Scientist: The starting design is an antibody Fv: VH: EVKLHQSGAELVNPGASVKISCKAPGYKSTLALVEWVKQRPGHGLEWIGEIVPPRGRINYNEKFKDKATFTADTSSNTAYMQLSSLTSDDSAVYYCAKSRIEYWGQGTTVTVSS VL: DIELTQSPSSMYASLGERVTITCKASQDIYGFLNWFQQKPGKSPKTLIYHANILMDGVPSRFSGSGSGQDYSLIISSLEFEDMGIYYCLQNFQFPFTFGGGTKLELK

Its target is a bacterial AraC family transcriptional regulator: MDKTIKTELGNIQKVKVEKMYFLYTEVANDPESQQAAWPQFEASFPSLTGRKMFGLDYDDRKAYRVCSLVLDQDEGETYGLDQFEFEGGDYMRLRLNFEPPKLYEMIGPAYGLLIGQYEDSIDWSLPFIEQYKAHNILDIMVPVKGEE

Modelled complex:
């Protein structure tokens, strides 16, 4: 499969996103609403240690979900948040490595590159995924249609 | 594969409007990023803006926000640009482009009569 | 807005000559630079996207290089059909902007 592309931002790789269970809050899909949502969401938890944070961009609903994986140590606690099950899918991933705030400025260009490269393959029924791996590492992922 | 096909040349009066179409041929193609570009004889190229039909997003160059209006019809895989209140400065060749300006249409010449 | 400055604005070159055209951006654009060719009366044809990736069907004598603010298009051995105007374009940040062009003529 020759859809892997080397770019100045890193390699674009096909990945399988597995089923995930999330605690979440949903906000309007605009930069201001997204920026305001993260501190409030993070404040719901007694500790951020070990938490895996995701942003899910639902284009067809103009909505954005700030998400954290449900962890075994939560023992069913919801912290007053909603839950949902994300089924996963096939994604094209670009890993950004920049110091904030530059890291966040690169999200738009990264989506533009991914959408442009895979324009005919994108599954617009699935959310785009932002996975926050570290303070300077952000995975940008766009869903692609399965090979069936 | 044929990339983009634009509607034909237009000769119009000042003050009128025109609507230029841009179609991606192919039964599996999806227009997800469409750019519009203006080229005047002896002048440079200018980006008019971008439409992202699946996201319902439009980004106009501020310079053109009162001149151009983008629409799209996903069922026919066609993007449109309407130019309004035409003047002689609007006489140009207009291109659509796909995938953040990797593939170009053949161009549509608009001539605004004096 | 990000300005792109192309050099030279025009040039004459001989068949078989190595040709280099440069494009300087007013800020870092992280490889978000395309090169395209336009022949008189024709629509543009993209040669290179994302600084150095060759479009399908473009001859291997064309290549791109550069990063940050400084980019180059190279034709390793000029052929007659390479005459025309070459442009760079940045698609990093709105508004997308174009270089002023480089007219390449046979000596």
């Amino acid at each position: 499969m020759d859809k892997t592309i080397k770019t100045e931002l890193g390699n674009i790789q096909k990945v399988k996103v597995e089923k995930m269970y999330f605690l979440y809050t949903e906000v309007a899909n605009d930069p201001e609403s997204q920026q305001a949502a993260w501190p409030q969401f993070e404040a719901s938890f007694p500790s951020l240690t070990g938490r895996k944070m995701f942003g899910l961009d639902y284009d067809d609903r103009k909505a954005y979900r700030v998400c954290s994986l449900v962890l075994d140590q939560d023992e069913g606690e919801t912290y007053g948040l909603d839950q949902f099950e994300f089924e996963g899918g096939d994604y094209m991933r670009l890993r950004l490595n920049f110091e904030p705030p530059k890291l966040y400025e690169m999200i738009g260009p990264a989506y533009g590159l991914l959408i442009g490269q895979y324009e005919d393959s994108i599954d617009w029924s699935l959310p785009f995924i932002e996975q926050y791996k570290a303070h300077n590492i952000l995975d940008i992922m766009v869903p692609v249609k399965g090979e069936e | 594969e044929v990339k983009l096909h634009q509607s034909g040349a237009e000769l119009v009066n000042p003050g009128a409007s025109v609507k230029i179409s841009c179609k991606a041929p192919g039964y599996k193609s999806t227009l997800a990023l469409v750019e519009w570009v203006k080229q005047r004889p002896g002048h440079g190229l200018e980006w008019i803006g971008e439409i992202v039909p699946p996201r319902g997003r439009i980004n106009y160059n501020e310079k053109f926000k009162d001149k151009a209006t983008f629409t799209a019809d996903t069922s026919s895989n066609t993007a449109y640009m309407q130019l309004s209140s035409l003047t002689s400065d609007d006489s140009a060749v207009y291109y659509c482009a796909k995938s953040r300006i990797e593939y170009w249409g053949q161009g549509t010449t608009v001539t605004v009569s004096s | 807005d990000i300005e792109l400055t192309q050099s030279p604005s025009s040039m004459y070159a001989s068949l078989g000559e190595r040709v280099t055209i440069t494009c300087k951006a007013s800020q870092d654009i992280y490889g978000f630079l395309n090169w395209f060719q336009q022949k008189p009366g024709k629509s543009p044809k993209t040669l290179i996207y994302h600084a150095n990736i060759l479009m399908d069907g473009v001859p291997s004598r064309f290549s791109g290089s550069g990063s940050g603010q400084d980019y180059s298009l190279i034709i390793s051995s000029l052929e007659f059909e390479d005459m025309g105007i070459y442009y760079c374009l940045q698609n990093f940040q709105f508004p997308f902007t174009f270089g002023g062009g480089t007219k390449l003529e046979l000596k």

How do they fit together?

Colleague: All structures and outcomes here are computed, not measured. Numbering is sequential along each chain; antibody residues carry VH or VL, and the rest are the target's. VH supplies the polar grip: VH Lys98 pairs with Glu119 and Asp120, and VH Arg55 with Asp57 and Asp59. VL aromatics cover a hydrophobic helical surface around Met106, Pro109 and Leu113.

Scientist: What happens to binding with VH Pro54 to Leu and VH Ser99 to Thr? The proline rests on Trp124; the serine hydrogen-bonds to Gly116 and Glu119.

Colleague: Predicted binding gets far weaker. The antibody cannot be placed reliably, so contacts offer no explanation.

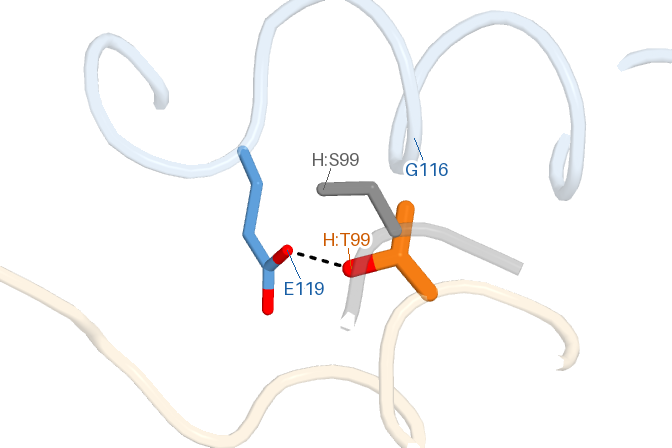
VH Ser99 to Thr beside Gly116 and Glu119, with the old side chain gray, the new orange and target residues blue. In every panel, a dashed line is a polar contact in that particular model; the description keeps to bonds found in a majority of the models.

Scientist: I can only afford improvements. Do VH Leu31 to Gly, VL Tyr30 to Leu and VL Gly31 to Tyr together qualify? The original tyrosine covers Phe98 and Met106, while the leucine grazes Glu119 and the glycine Glu8.

Colleague: They don't; predicted binding drops sharply, leaving no dependable pose. Losing the aromatic cover may contribute.

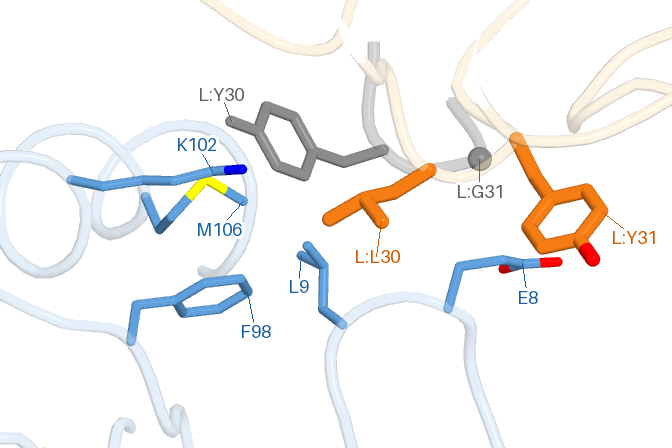
VL Tyr30 to Leu and VL Gly31 to Tyr near Glu8, Phe98 and Met106.

Scientist: VH Ser29 and VH Leu31 skim Asp120 and Glu119, respectively. Is a variant with VH Ser29 to Lys and VH Leu31 to Ile stronger?

Colleague: No, it is predicted to be equivalent. The lysine forms a salt bridge with Asp120, perhaps adding little because VH Lys98 already pairs there.

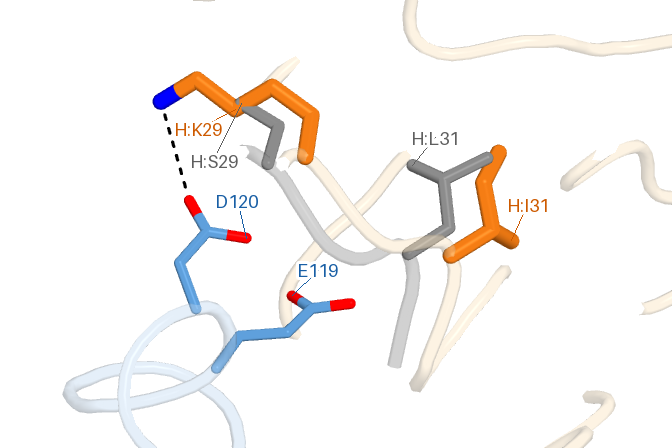
VH Ser29 to Lys and VH Leu31 to Ile beside Glu119 and Asp120.

Scientist: Is affinity enhanced by VH Leu31 to Ile, VH Leu33 to Ile and VL Phe32 to Trp? The first leucine brushes Glu119, the second contacts Ile115 and Glu119, and the phenylalanine meets Leu9, Pro109 and Leu113.

Colleague: No, predicted affinity is greatly diminished, and the pose is uncertain. Tryptophan may crowd its site, or branching near the backbone may disturb VH position 33.

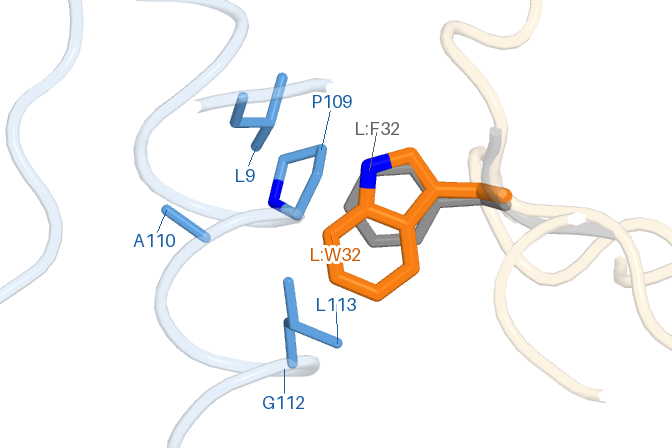
VL Phe32 to Trp, overlaid on the earlier pose, near Leu9, Pro109 and Leu113.

Scientist: What about VH Arg55 to Leu with VL Tyr30 to Phe? Besides its salt bridges, the arginine lies against Trp124 and Phe128; the tyrosine covers Phe98 and Met106.

Colleague: Modelled binding gets much weaker. Leucine touches Asp59 and Trp124 but cannot form salt bridges, while phenylalanine keeps the tyrosine's partners and adds Lys102. The lost charge seems the likelier cause.

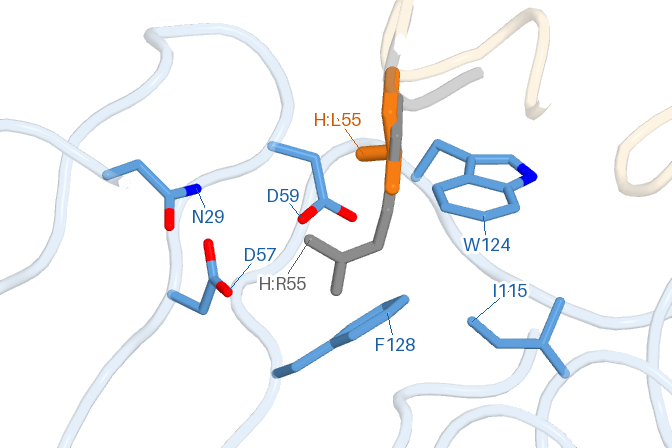
VH Arg55 to Leu among Asp57, Asp59, Trp124 and Phe128.

Scientist: Does VH Leu31 to Gly, at the edge of Glu119, with VL Tyr30 to Asn, over Phe98 and Met106, deserve my budget?

Colleague: It doesn't; predicted binding falls steeply, with no trustworthy placement. Small, polar asparagine plausibly suits that hydrophobic patch poorly, and glycine may loosen the VH loop.

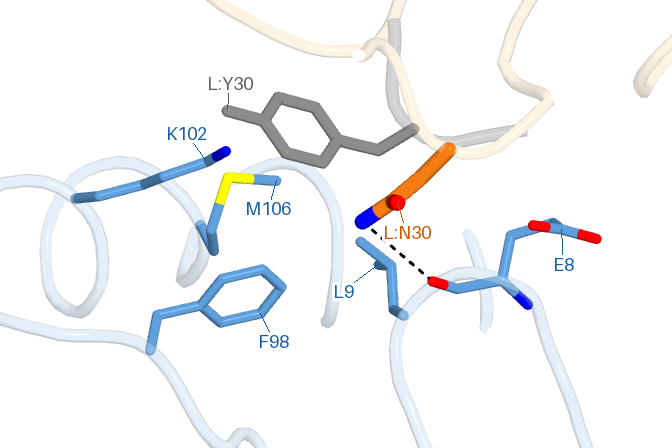
VL Tyr30 to Asn near Phe98, Lys102 and Met106.

Scientist: Do VH Gly56 to Asp, VH Arg57 to Ile and VL Met55 to Gln make a stronger binder? The glycine grazes Lys62, the arginine Asn29, and the methionine has no lasting contact.

Colleague: No, an equivalent one in the prediction. Aspartate pairs with Lys62, while the others stay unengaged. The cost of shedding water may offset that bridge.

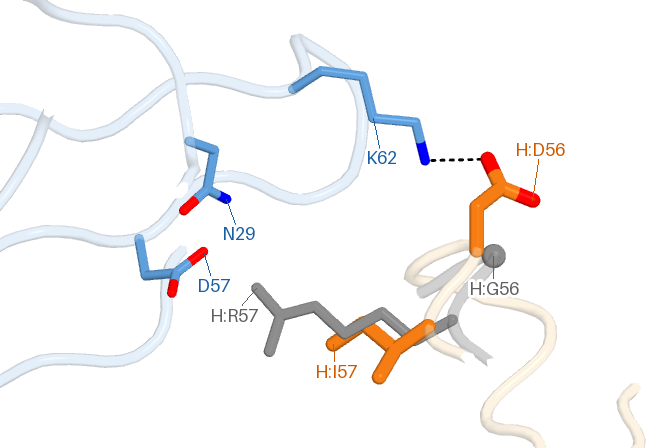
VH Gly56 to Asp and VH Arg57 to Ile near Asn29, Asp57 and Lys62.

Scientist: Is affinity enhanced by VH Ser29 to His, VH Val34 to Ala and VH Gly56 to Asp? The serine just reaches Asp120, the glycine Lys62, and the valine nothing consistently.

Colleague: No, computed affinity is comparable. Histidine hydrogen-bonds to Asp120, aspartate again pairs with Lys62, and alanine stays clear. These peripheral polar contacts appear to add little.

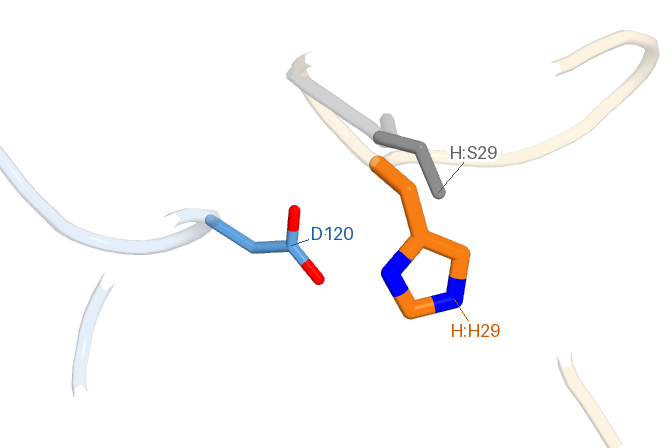
VH Ser29 to His beside Asp120.

Scientist: What happens with VH Lys28 to Arg, VH Leu33 to Gly and VL Tyr30 to Leu? The lysine skims Asp120, the leucine meets Ile115 and Glu119, and the tyrosine Phe98 and Met106.

Colleague: Expected binding is far weaker, and no reliable pose emerges. Trimming side chains on both chains probably sacrifices hydrophobic contact.

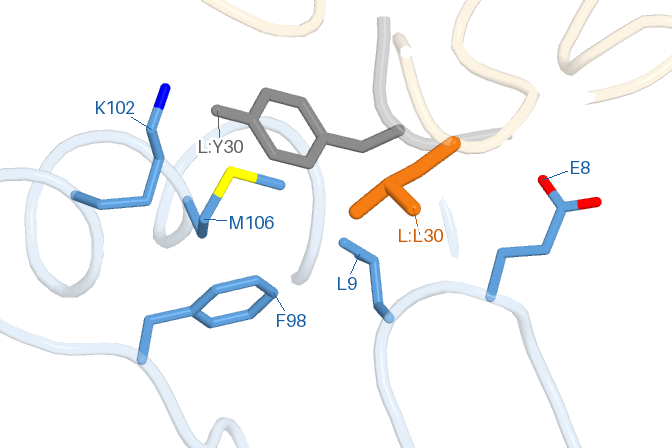
VL Tyr30 to Leu near Leu9, Phe98 and Met106.

Scientist: Do VH Pro54 to Arg, VL His50 to Tyr and VL Phe92 to Leu qualify as an improvement? The proline touches Trp124; the histidine Thr7, Glu8 and Leu113; the phenylalanine Met106 and Pro109.

Colleague: They don't; predicted binding goes far down. The new arginine bonds to Asp59 and Lys62, and tyrosine preserves the histidine's contacts. However, leucine loses Met106 and VH Arg55 leaves Trp124, so the adjacent arginines may be competing.

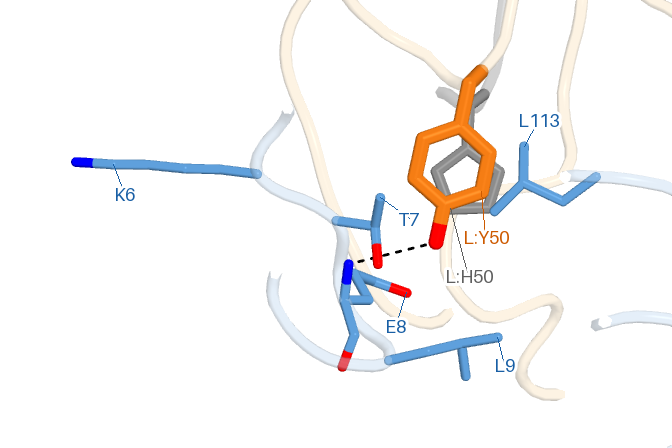
VL His50 to Tyr beside Thr7, Glu8 and Leu113.

Scientist: Is VH Val52 to Leu with VL Ile53 to Asn stronger? The valine has no regular partner; the isoleucine brushes Ile5 and Lys6.

Colleague: Yes, it is predicted stronger and becomes the best design so far. Leucine just reaches Ile115, asparagine makes no persistent contact, and Gln117 switches its hydrogen bond from VL Tyr49 to VH Glu102. A subtle repositioning may help, but neither replacement can be credited alone.

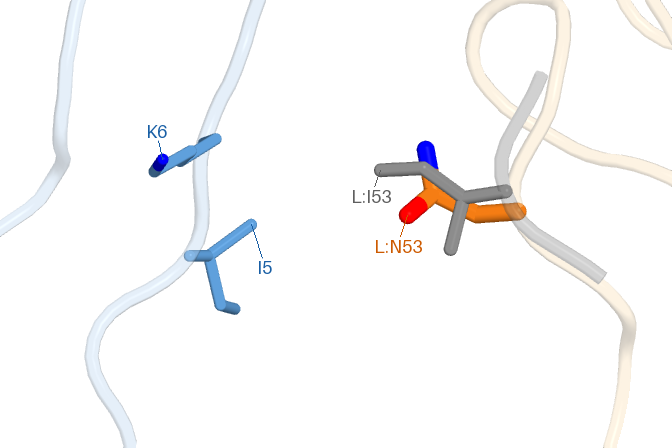
VL Ile53 to Asn near Ile5 and Lys6.

Scientist: Keeping both, is affinity enhanced by VH Ser29 to Tyr, VH Ile101 to Phe and VL Phe92 to Leu? The serine grazes Asp120, the isoleucine is unengaged, and VL Phe92 covers Met106 and Pro109.

Colleague: No, modelled affinity is comparable, so these are not kept. Contacts at all three positions stay essentially the same, which may be why.

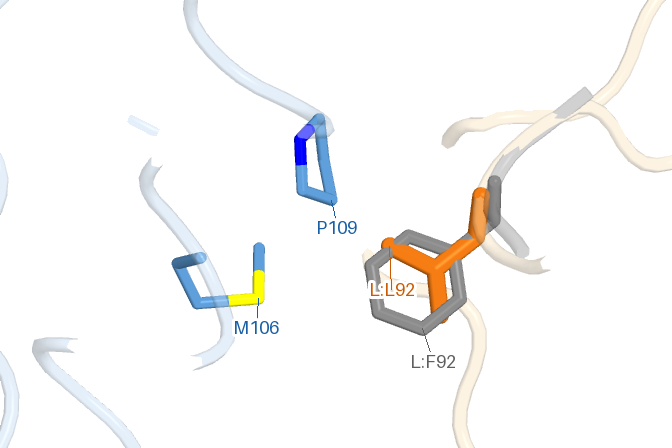
VL Phe92 to Leu beside Met106 and Pro109.

Scientist: What if VH Ser29 to Tyr and VL Phe92 to Leu come instead with VH Glu102 to Arg? That glutamate hydrogen-bonds to Gln117.

Colleague: Predicted binding improves, making this the best design so far. Arginine bonds to both Gln117 and the Gly116 backbone. The other two keep their partners, though VL Gly31 loses its bond to Glu8 and VL Tyr49 eases away from Gln117. Given the previous variant, arginine is the likeliest contributor, perhaps through its reach and its positive charge near an acidic loop.

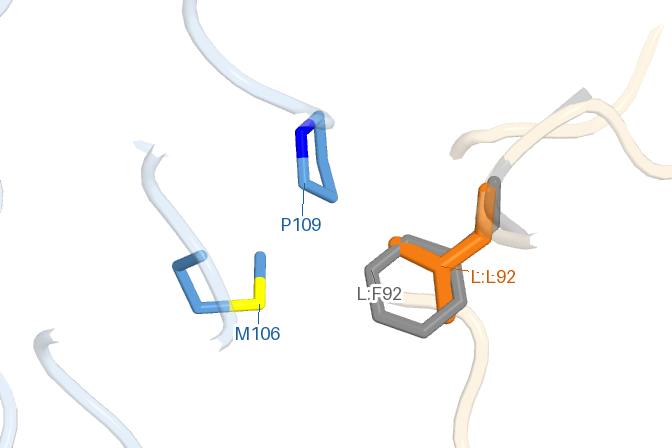
VL Phe92 to Leu with Met106 and Pro109.

Scientist: From that design, is VH Tyr29 to Ile with VH Arg102 to Gly worth funding? The tyrosine skims Asp120; the arginine holds Gly116 and Gln117.

Colleague: It isn't; computed binding goes down. Neither new residue holds the target, and VH Thr30 and VH Ala32 lose their backbone bonds to Asp120 and Glu119. These losses apparently outweigh contacts gained elsewhere.

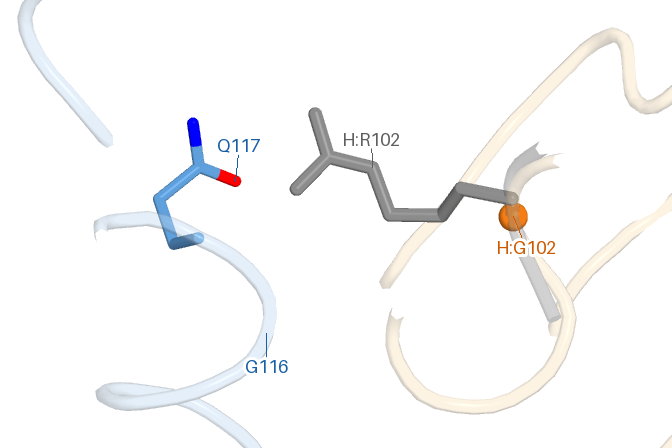
VH Arg102 to Gly beside Gly116 and Gln117.

Scientist: Do VL Tyr30 to Thr, VL Tyr49 to Trp and VL Asn53 to Tyr beat the best design so far? The first covers Phe98 and Met106, the second grazes Gln117, and the third now brushes Ile5 and Lys6.

Colleague: No, predicted binding is much weaker. Tryptophan meets Leu113 and Gln117, and the new tyrosine Ile5 and Lys6. Threonine touches Glu8, Leu9 and Met106 but loses Phe98, which may matter more than those additions.

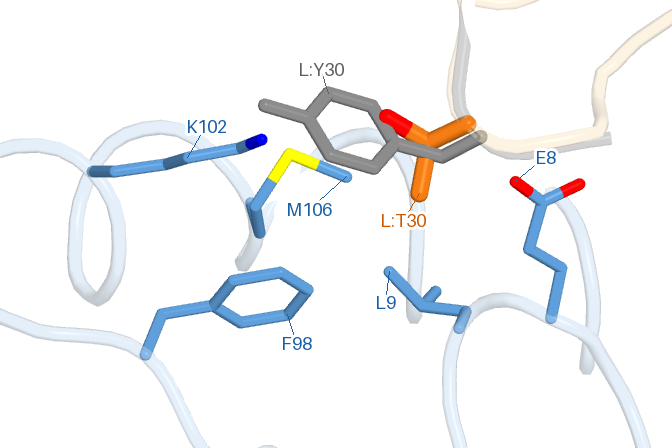
VL Tyr30 to Thr near Glu8, Leu9, Phe98 and Met106.

Scientist: Is affinity enhanced by VH Val34 to Ala, VH Arg57 to Asn and VL Met55 to Gln? Only the arginine engages the target, now pairing with Asp57 and Asp60.

Colleague: No, expected affinity is comparable. None of the new residues makes lasting contact. Those salt bridges seem dispensable, or offset by gains such as VH Ser99 bonding to Gly116.

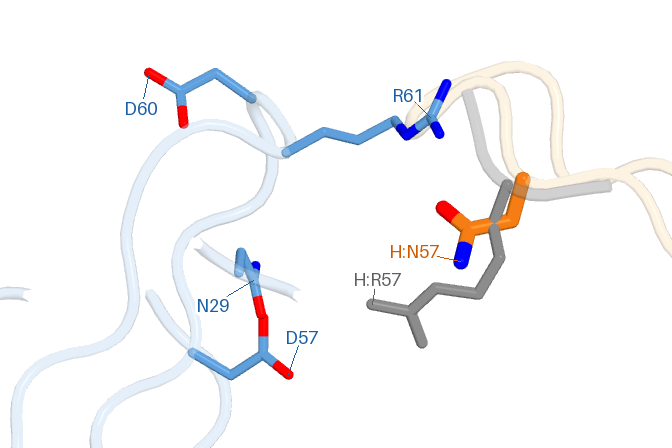
VH Arg57 to Asn near Asp57 and Asp60.

Scientist: Which design is best overall?

Colleague: The one carrying VH Ser29 to Tyr, VH Val52 to Leu, VH Glu102 to Arg, VL Ile53 to Asn and VL Phe92 to Leu. Its interface is confidently modelled, and its predicted binding is far better than at the start: VH: EVKLHQSGAELVNPGASVKISCKAPGYKYTLALVEWVKQRPGHGLEWIGEILPPRGRINYNEKFKDKATFTADTSSNTAYMQLSSLTSDDSAVYYCAKSRIRYWGQGTTVTVSS VL: DIELTQSPSSMYASLGERVTITCKASQDIYGFLNWFQQKPGKSPKTLIYHANNLMDGVPSRFSGSGSGQDYSLIISSLEFEDMGIYYCLQNLQFPFTFGGGTKLELK

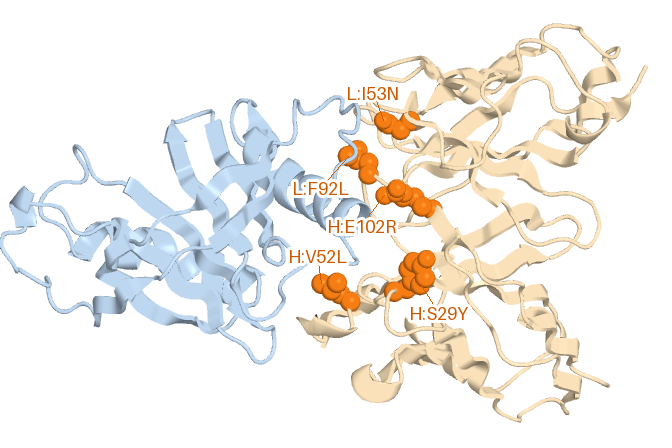
The final complex, target pale blue and antibody pale orange, with changed side chains as orange spheres.

Scientist: What does this target want from a binder?

Colleague: The predictions favor positive side chains at its acidic patches: VH Arg55 by Asp57 and Asp59, and VH Lys98 by Glu119 and Asp120, supported by hydrogen bonds from VH Thr30, VH Ala32 and VH Ser99. They also favor a long hydrogen-bond donor, VH Arg102, at Gly116 and Gln117.

The hydrophobic surfaces appear to want close-fitting cover: VH Leu33 on Ile115, VH Pro54 on Trp124, VL Phe32 on Pro109 and Leu113, and VL Tyr30 on Phe98 and Met106. Leucine can suffice at VL position 92. Every variant replacing VL Tyr30, VH Leu33 or VH Pro54 is predicted far weaker, though always alongside other replacements. The predictions argue against disturbing those residues, and against counting on extra salt bridges at the rim.